# Designing a nanobody against a Saccharopolyspora DUF4254 protein

The target was a DUF4254 domain-containing protein from Saccharopolyspora.

Target sequence: MSWTDHYQRQAAIRTVLDDAHRDPASALTTVPTPFTDRAQLLRALHYKWSQVLTGHLEAAVADSASTEDGHVQAVTAAHQRAAATCPALRALLDHHRDDPALRECLQREQQLLALTAGLAEPDEPTPEITRVGSALQQLLRSGRPEPERPRTRPFGQLRKLIPSR

Starting nanobody, numbered sequentially along the chain: EVQLVESGGGLVQAGGFLRLSCELRGSTLLLFRIAWFRQAPGKEREFVAGMFLDPEYQEFVKGRFTISRDNAKSTVYLQMSSLKPEDTAIYFCARLKGFYPSKDVSDADYWGRGTQVTVSS

Predicted structure:
Amino acid sequence: MSWTDHYQRQAAIRTVLDDAHRDPASALTTVPTPFTDRAQLLRALHYKWSQVLTGHLEAAVADSASTEDGHVQAVTAAHQRAAATCPALRALLDHHRDDPALRECLQREQQLLALTAGLAEPDEPTPEITRVGSALQQLLRSGRPEPERPRTRPFGQLRKLIPSR
Amino acid sequence: EVQLVESGGGLVQAGGFLRLSCELRGSTLLLFRIAWFRQAPGKEREFVAGMFLDPEYQEFVKGRFTISRDNAKSTVYLQMSSLKPEDTAIYFCARLKGFYPSKDVSDADYWGRGTQVTVSS
């Protein structure tokens, strides 16, 4: 990719994120050049998120080295920091989470989260890894309604909500 | 510093096999998709196989090549069987940015130096 092509895509993404800051629901009504369709744009937005997330995850794993129980807390904190770094991007992707264009990308993100958090192992069936990661991702992405409990839910209760193998 | 160290290339007769290895240093294998690309003389570099959890293969290698990973050794393997003269190329290991399912060379942020595979007829 040429420097000019890269710059044009970055500028278009910045425009979309500025629009999403004001209204995530309407930010994708127009697909800016150089993107050709909504699906291509959504995958590019998720790609940008994936770069942010993996950067924070890599740093967090390096800092929390070797504690098995600490991996889930490290992943949770890293995800929160990544989301705080790019709130418009996170909100836009959350709004469009059911779009078929994102299905494969979200499944891979869910698998990454489950494995990095130590909630699944690579040799387990992929659908089960994905299911565990989906449960974790859902908890990380949204504030749960908490009619009776504190907003800061302990990780141990998350493990109780995820089916045992 | 992030490094990708390839090994296992060589000269083999058609129908033979080789196993390439790619060791990832200075980074966590679990966080990244690792892919093999190849470049024949006078051709552009092309995707061969990639893996995060599930393997992904280019059509011209399906059924003949198998990608796998060993997280404990921080290594990704490409088991090549039923080799053909047209498989002759320099094989490169790459770490892909993020976890987006891309086969594009521009989405690699680190490359190995490459290992030569030569298949004689």

All structures and outcomes here were computed rather than measured, so they are plausible but untested predictions.

## Step 1: p.Phe32Asn + p.Phe52Asn + p.Phe99Tyr

The binder's Phe32 (CDR1) lay against target Glu58, and Phe52 (CDR2) against target Leu112 and Leu115. Phe99 (CDR3) nestled among target His46, Ser50, Leu53, Thr54, Arg108, Glu109 and Leu112.

Predicted affinity hardly moved, and the starting design remained the baseline, the best so far. Both asparagines gave up their packing, while Tyr99 hydrogen-bonded to target Glu109, perhaps offsetting the loss.

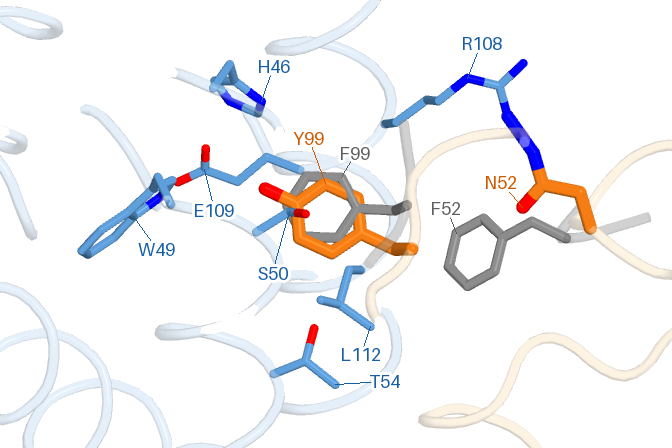
Close-up of p.Phe99Tyr and p.Phe52Asn near target Ser50, Arg108, Glu109 and Leu112, with old side chains gray, new ones orange and target residues blue. Dashes in these pictures mark polar contacts in a single prediction; the text counts only contacts that most of the models share.

## Step 2: p.Leu31Pro + p.Phe99Tyr + p.Asp107Leu

Alongside the tyrosine at 99, this step replaced Leu31 (CDR1), which touched target Leu57, Glu58 and Thr116, and Asp107 (CDR3), which hydrogen-bonded to target Tyr47.

The predicted effect was negative, and the binder could not be placed reliably. Proline may have distorted CDR1, and leucine cannot make aspartate's hydrogen bond.

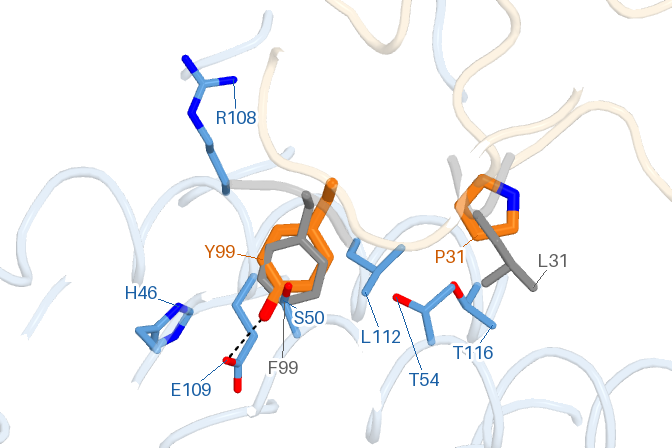
The p.Phe99Tyr and p.Leu31Pro sites with target Ser50, Arg108, Leu112 and Thr116.

## Step 3: p.Leu30Trp + p.Leu53Tyr

The binder's Leu30 (CDR1) rested on target Leu115 and Pro122, and its Leu53 (CDR2) on target Gln111 and Leu115.

The variant finished level with the baseline in the prediction and was not kept. Each new ring packed only against target Leu115, so the extra bulk apparently bought nothing.

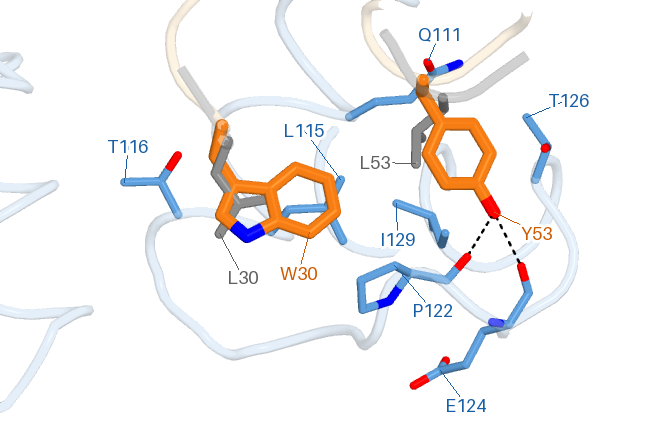
Substitutions p.Leu53Tyr and p.Leu30Trp beside target Gln111, Leu115 and Pro122.

## Step 4: p.Thr28Trp + p.Phe32Arg + p.Asp107Val

Thr28 (CDR1) had no stable partner, while the binder's Phe32 met target Glu58 and its Asp107 bonded to target Tyr47.

By the model, this variant was far less likely to bind. Arginine near a glutamate might seem attractive, but no dependable binding geometry emerged, leaving the cause unresolved.

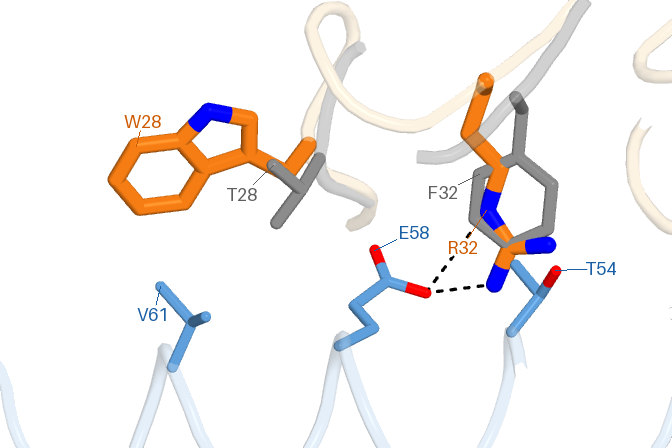
The p.Thr28Trp and p.Phe32Arg sites with target Thr54, Glu58 and Val61.

## Step 5: p.Gly26Leu + p.Phe32Arg + p.Phe52Val

Gly26 (CDR1) made no lasting target contact. The two phenylalanines covered target Glu58 and the target's Leu112–Leu115 patch, respectively.

Predicted affinity fell sharply, again without a trustworthy placement. Arg32 was shared with the previous step, making it a suspect, although replacing a flexible glycine could also have strained the loop.

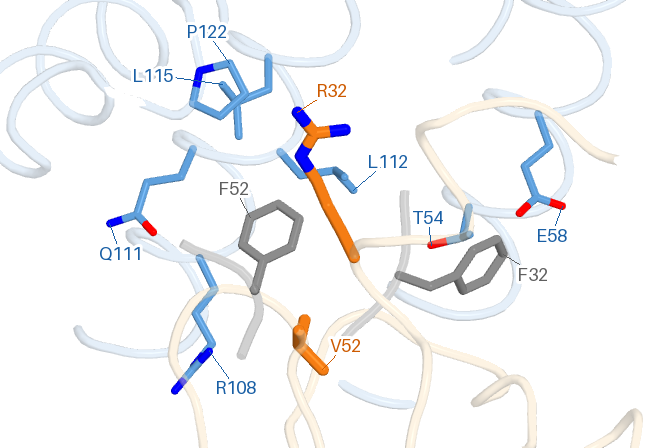
Substitutions p.Phe32Arg and p.Phe52Val near target Glu58, Leu112 and Leu115.

## Step 6: p.Phe32Val + p.Leu53Phe + p.Gly98Leu

The binder's Phe32 touched target Glu58, its Leu53 touched target Gln111 and Leu115, and Gly98 (CDR3) grazed target Ser50 and Thr54.

This combination came out far behind in the prediction, with its position on the target uncertain. A leucine may not fit where glycine passed so close to the helix, though that substitution was not tested alone.

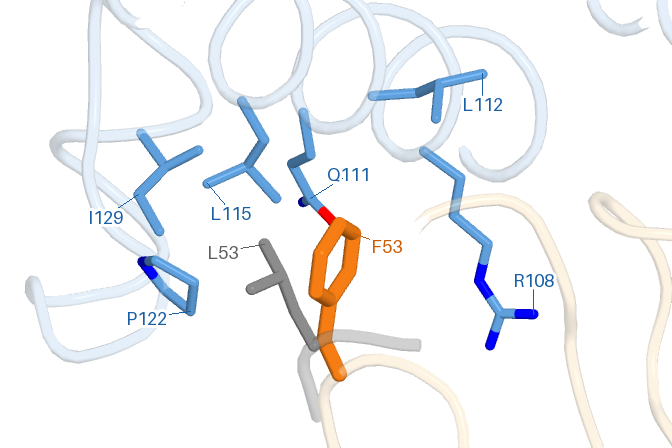
The p.Leu53Phe site with target Gln111, Leu115, Pro122 and Ile129.

## Step 7: p.Ser27His + p.Arg33Asp + p.Phe52Arg

In CDR1, Ser27 brushed target Glu58, and Arg33 sat near the similarly charged target Arg108. The binder's Phe52 covered target Leu112 and Leu115.

The predicted effect was neutral, so the baseline stood. His27 made only glancing contacts, and Asp33 formed a salt bridge with target Arg108, but binder Glu56 lost its own. Arg52 bonded to the backbone of target Arg108 while bringing positive charge back beside it. The changes plausibly cancelled.

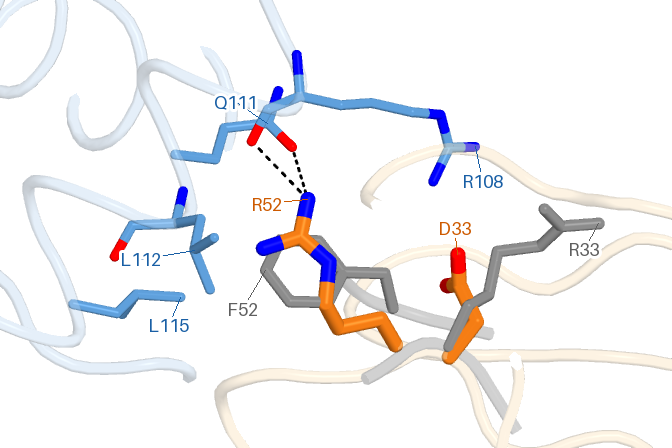
Substitutions p.Phe52Arg and p.Arg33Asp near target Arg108, Leu112 and Leu115.

## Step 8: p.Leu31Phe + p.Asp54Lys

The binder's Leu31 sat against target Leu57, Glu58 and Thr116, while Asp54 (CDR2) just reached target Thr126.

The model found binding about as likely as before, and neither substitution was kept. Phe31 only skimmed target Leu112 and Thr116, and Lys54 had no regular partner. New packing between binder Tyr100 and target Ser50 may have compensated.

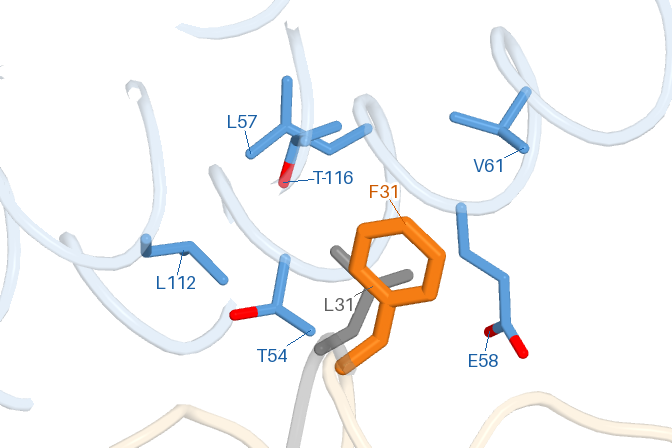
The p.Leu31Phe site among target Leu57, Glu58, Leu112 and Thr116.

## Step 9: p.Asp54Ala + p.Asp107Ala

Two binder aspartates were trimmed: Asp54, at the fringe near target Thr126, and Asp107, bonded to target Tyr47.

Predicted affinity held steady, as did the baseline. Ala54 lost touch with the target and Ala107 scarcely reached target Tyr47, suggesting that the hydrogen bond was dispensable here.

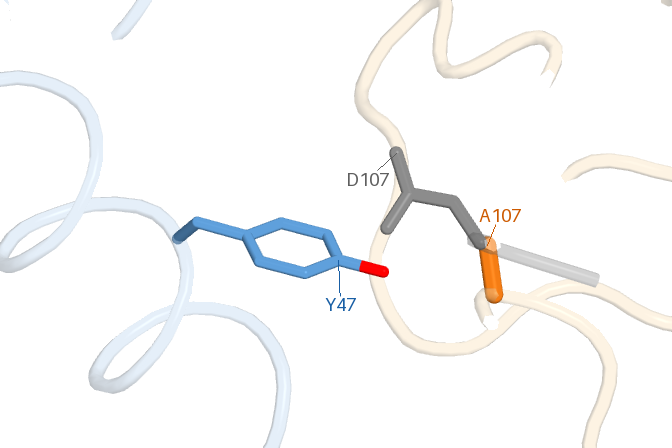
Substitution p.Asp107Ala next to target Tyr47.

## Step 10: p.Phe99Tyr + p.Ser106Glu

The binder's Phe99 lay between the target helices bearing Ser50 and Arg108. Ser106 (CDR3) had no consistent contact.

The predicted effect was strongly positive, and this became the baseline. Tyr99 packed against target Ser50, Arg108, Glu109 and Leu112, Glu106 lightly touched target Met1, and binder Tyr100 gained target Ser50. These modest changes do not explain so large a gain. Tyr99 had appeared earlier without a benefit, but with different partners, so neither substitution can take sole credit.

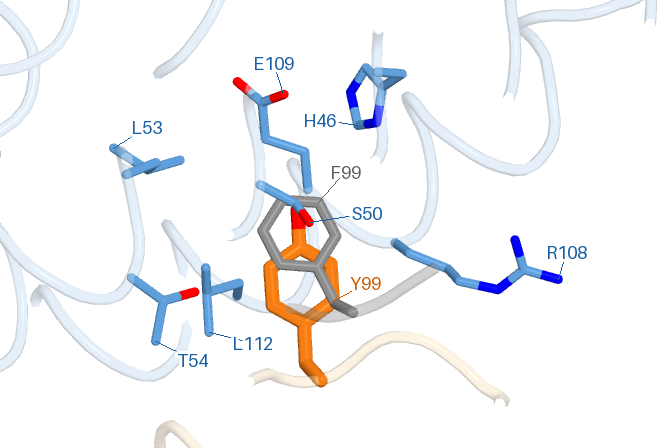
The p.Phe99Tyr site with target Ser50, Arg108, Glu109 and Leu112.

## Step 11: p.Leu30Ile + p.Asp54Asn

In the new baseline, the binder's Leu30 leaned on target Pro122, and Asp54 hydrogen-bonded to target Thr126.

Predicted affinity rose, and both substitutions were carried forward. Ile30 moved onto target Leu115, Asn54 only grazed target Thr126, and the backbone of binder Thr28 gained a hydrogen bond to target Glu58. CDR1 may have seated better, despite binder Leu31 losing target Leu112.

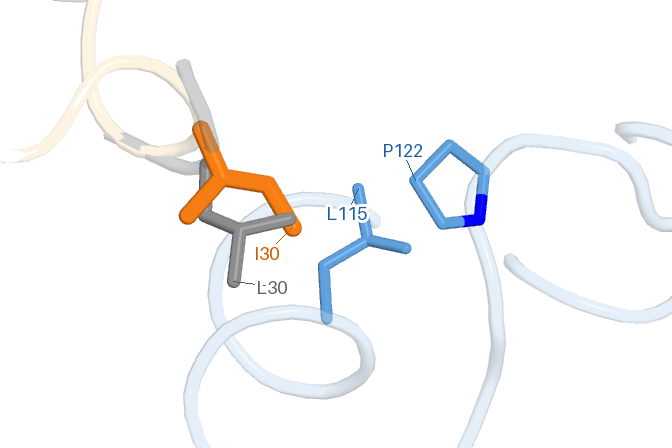
Substitution p.Leu30Ile beside target Leu115 and Pro122.

## Step 12: p.Leu31Thr + p.Phe52Met + p.Leu53Arg

The binder's Leu31 contacted target Leu57, Glu58 and Thr116, and Phe52 contacted target Leu112. Its Leu53 reached target Gln111, Pro122 and Ile129.

Binding became much less likely by the model, which settled on no reliable arrangement. Putting polar and charged groups against largely hydrophobic surfaces was a plausible cause.

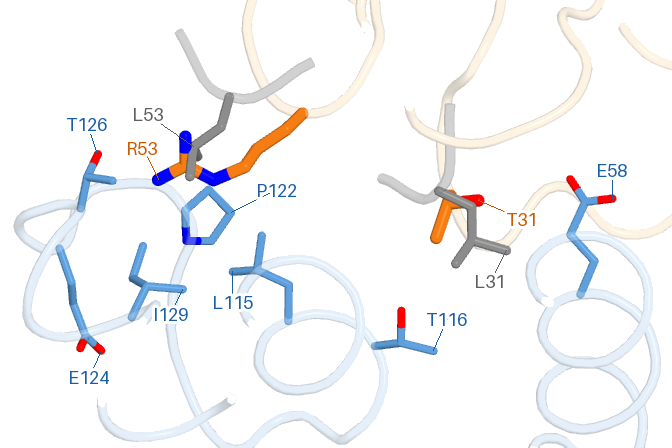
The p.Leu53Arg and p.Leu31Thr sites with target Glu58, Thr116, Pro122 and Ile129.

## Step 13: p.Tyr99His + p.Pro101Glu + p.Asp107Asn

In CDR3, Tyr99 touched target Ser50, Arg108, Glu109 and Leu112, Pro101 lay against target Arg108, and Asp107 bonded to target Tyr47.

The variant landed far behind in the prediction. Glu101 made a salt bridge with target Arg108, Asn107 kept its bond, and His99 retained target Arg108 and Leu112. However, binder Tyr100 lost target His46 and Ser50, perhaps because the loop shifted without its rigid proline.

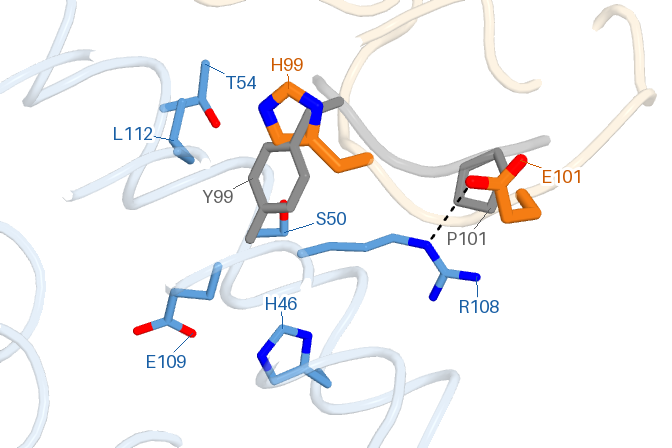
Substitutions p.Tyr99His and p.Pro101Glu near target His46, Ser50, Arg108 and Leu112.

## Step 14: p.Pro101Gln + p.Asp107Tyr

The binder's Pro101 rested on target Arg108, and Asp107 both packed against and hydrogen-bonded to target Tyr47.

Predicted affinity fell. Gln101 bonded to target Arg108, while Tyr107 kept only the packing. Elsewhere, binder Arg95 lost its salt bridge with target Glu58, and binder Tyr100 its hydrogen bond to target His46. A rearranged CDR3 seemed to cost more than the new contacts returned.

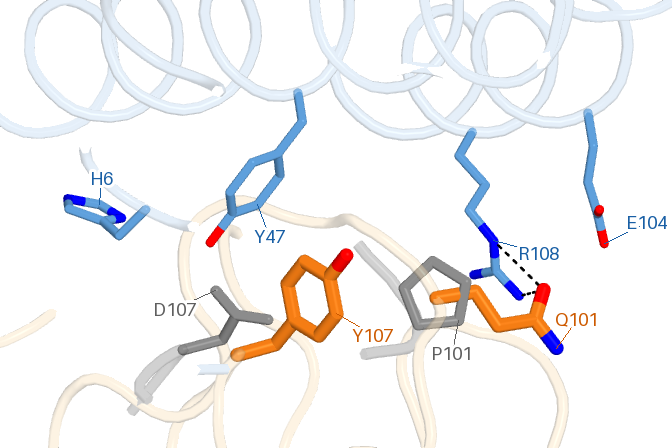
The p.Pro101Gln and p.Asp107Tyr sites with target Tyr47 and Arg108.

## Step 15: p.Ile30Trp + p.Phe52Ile

The binder's Ile30 touched target Leu115, and its Phe52 touched target Leu112.

The pair had a negative predicted effect. Trp30 spread across target Leu115, Thr116 and Pro122, but Ile52 made no stable contact, and binder Thr28 lost its backbone bond to target Glu58. The larger ring may have displaced CDR1.

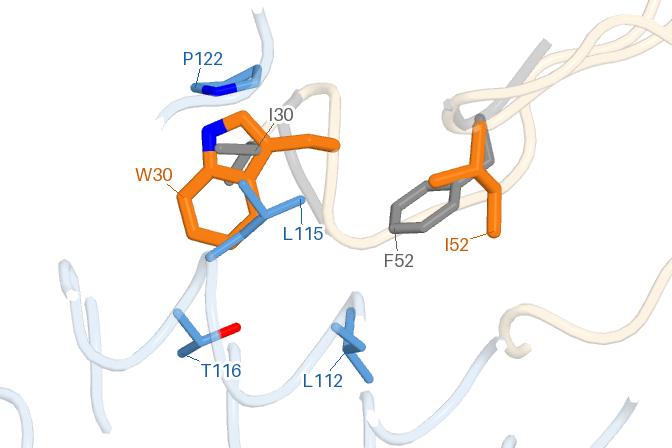
Substitutions p.Ile30Trp and p.Phe52Ile near target Leu112, Leu115, Thr116 and Pro122.

## Step 16: p.Phe32Tyr + p.Leu53Ile + p.Tyr99Asn

The binder's Phe32 lay on target Thr54 and Glu58, and its Leu53 on target Gln111, Pro122 and Ile129. Tyr99 packed against target Ser50, Arg108, Glu109 and Leu112.

This variant came out ahead in the prediction and became the baseline. Tyr32 kept its packing and added a hydrogen bond to target Glu58, while Ile53 exchanged target Pro122 for Leu115. Asn99 bonded to the backbone of target Arg108, and binder Tyr100 gained packing on that arginine. Well-placed hydrogen bonds may have made up for the lost ring, though the individual contributions are unknown.

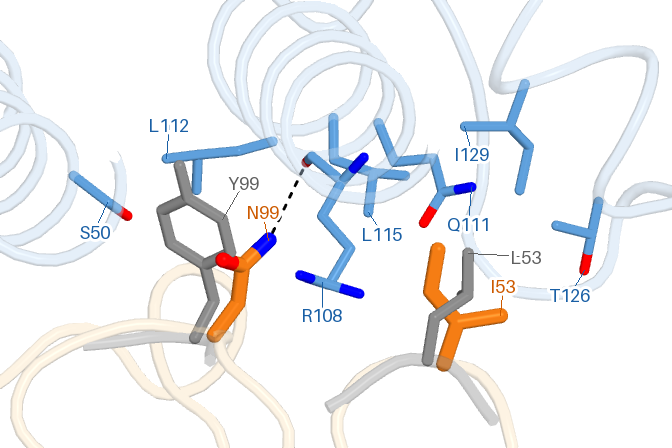
The p.Leu53Ile and p.Tyr99Asn sites with target Arg108, Gln111, Leu115 and Ile129.

## Step 17: p.Leu31Phe + p.Pro101Ile + p.Asp104Pro

The binder's Leu31 touched target Leu57, Glu58, Leu112 and Thr116. Pro101 sat on target Arg108, and Asp104 (CDR3) brushed target Met1.

Predicted affinity dropped steeply. Phe31 packed more widely, but Ile101 left target Arg108 for Gln40, Pro104 had no steady partner, and binder Arg95 lost its salt bridge to target Glu58. Since Phe31 had been tolerated earlier, the likelier cause was reshaping CDR3 by removing one proline and adding another.

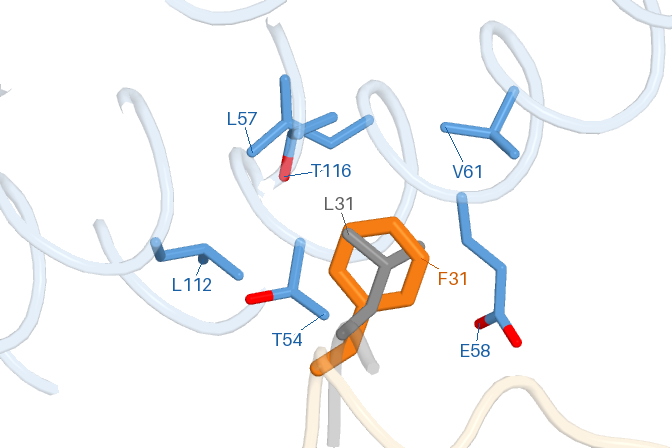
Substitution p.Leu31Phe among target Leu57, Glu58, Leu112 and Thr116.

## Step 18: p.Thr28Tyr + p.Tyr100Glu + p.Pro101Gln

The binder's Thr28 bonded through its backbone to target Glu58, and Pro101 touched target Arg108. Tyr100 hydrogen-bonded to target His46 amid packing with target Tyr47, Ser50, Cys105 and Arg108.

By the model, the variant was less likely to bind. Tyr28 kept its bond and reached target Val61 and Ala62. Glu100 and Gln101 both made polar contacts with target Arg108, but these apparently could not replace the aromatic packing and the proline.

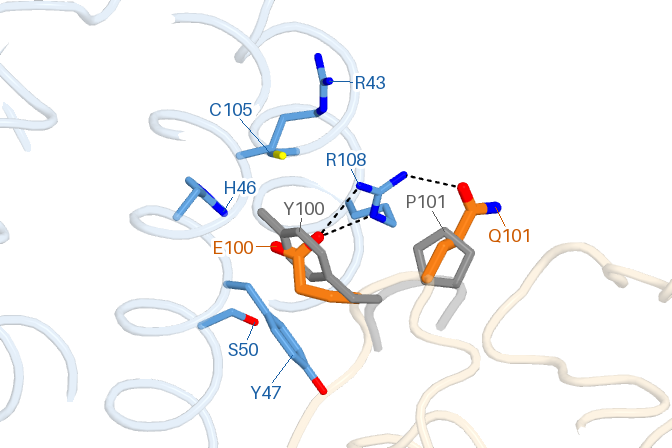
The p.Tyr100Glu and p.Pro101Gln sites with target His46, Tyr47, Cys105 and Arg108.

## The final design

The best design came from step 16, finishing far ahead of the start in the prediction with a confidently modelled interface. It carried p.Leu30Ile + p.Phe32Tyr + p.Leu53Ile + p.Asp54Asn + p.Phe99Asn + p.Ser106Glu.

Final sequence: EVQLVESGGGLVQAGGFLRLSCELRGSTLILYRIAWFRQAPGKEREFVAGMFINPEYQEFVKGRFTISRDNAKSTVYLQMSSLKPEDTAIYFCARLKGNYPSKDVEDADYWGRGTQVTVSS

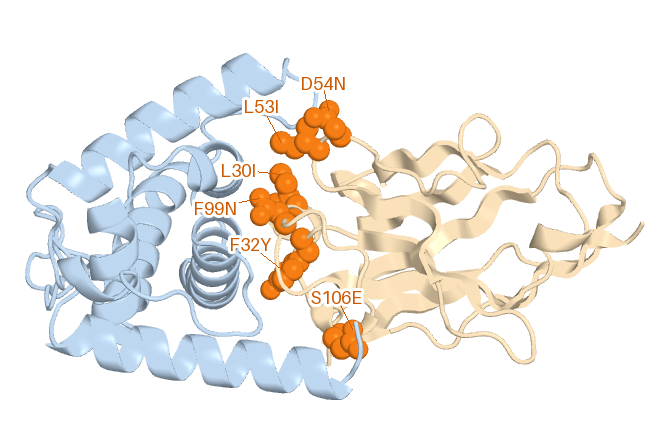
The whole final complex, with the target pale blue, the binder pale orange and side chains that differ from the start as orange spheres.

## What this target wants from a binder

The predictions favored a hydrophobic cover for target Leu57, Leu112, Leu115, Pro122 and Ile129, supplied by the binder's Ile30, Leu31, Phe52 and Ile53. Larger rings at 30, 31 and 53 never featured in a gain.

They also favored polar partners around target Glu58: a salt bridge from binder Arg95, and hydrogen bonds from Ser27, the Thr28 backbone and Tyr32, whose ring provided packing too.

In CDR3, the preferred arrangement set Tyr100 among target His46, Tyr47, Ser50, Cys105 and Arg108, with Pro101 against that arginine and Asn99 bonded to its backbone. Toward the edge, binder Glu106 packed against target Trp3, and Asp107 bonded to target Tyr47, although alanine had been tolerated there.

The model argued against replacing binder Pro101, since every variant that did so fell behind, even with new bonds to target Arg108. Arginine at binder position 32 or 53 appeared only in large predicted losses. All substitutions were tested in combination, so these preferences are inferences, but they consistently favored preserving the loops' existing contacts over adding bulk or another salt bridge.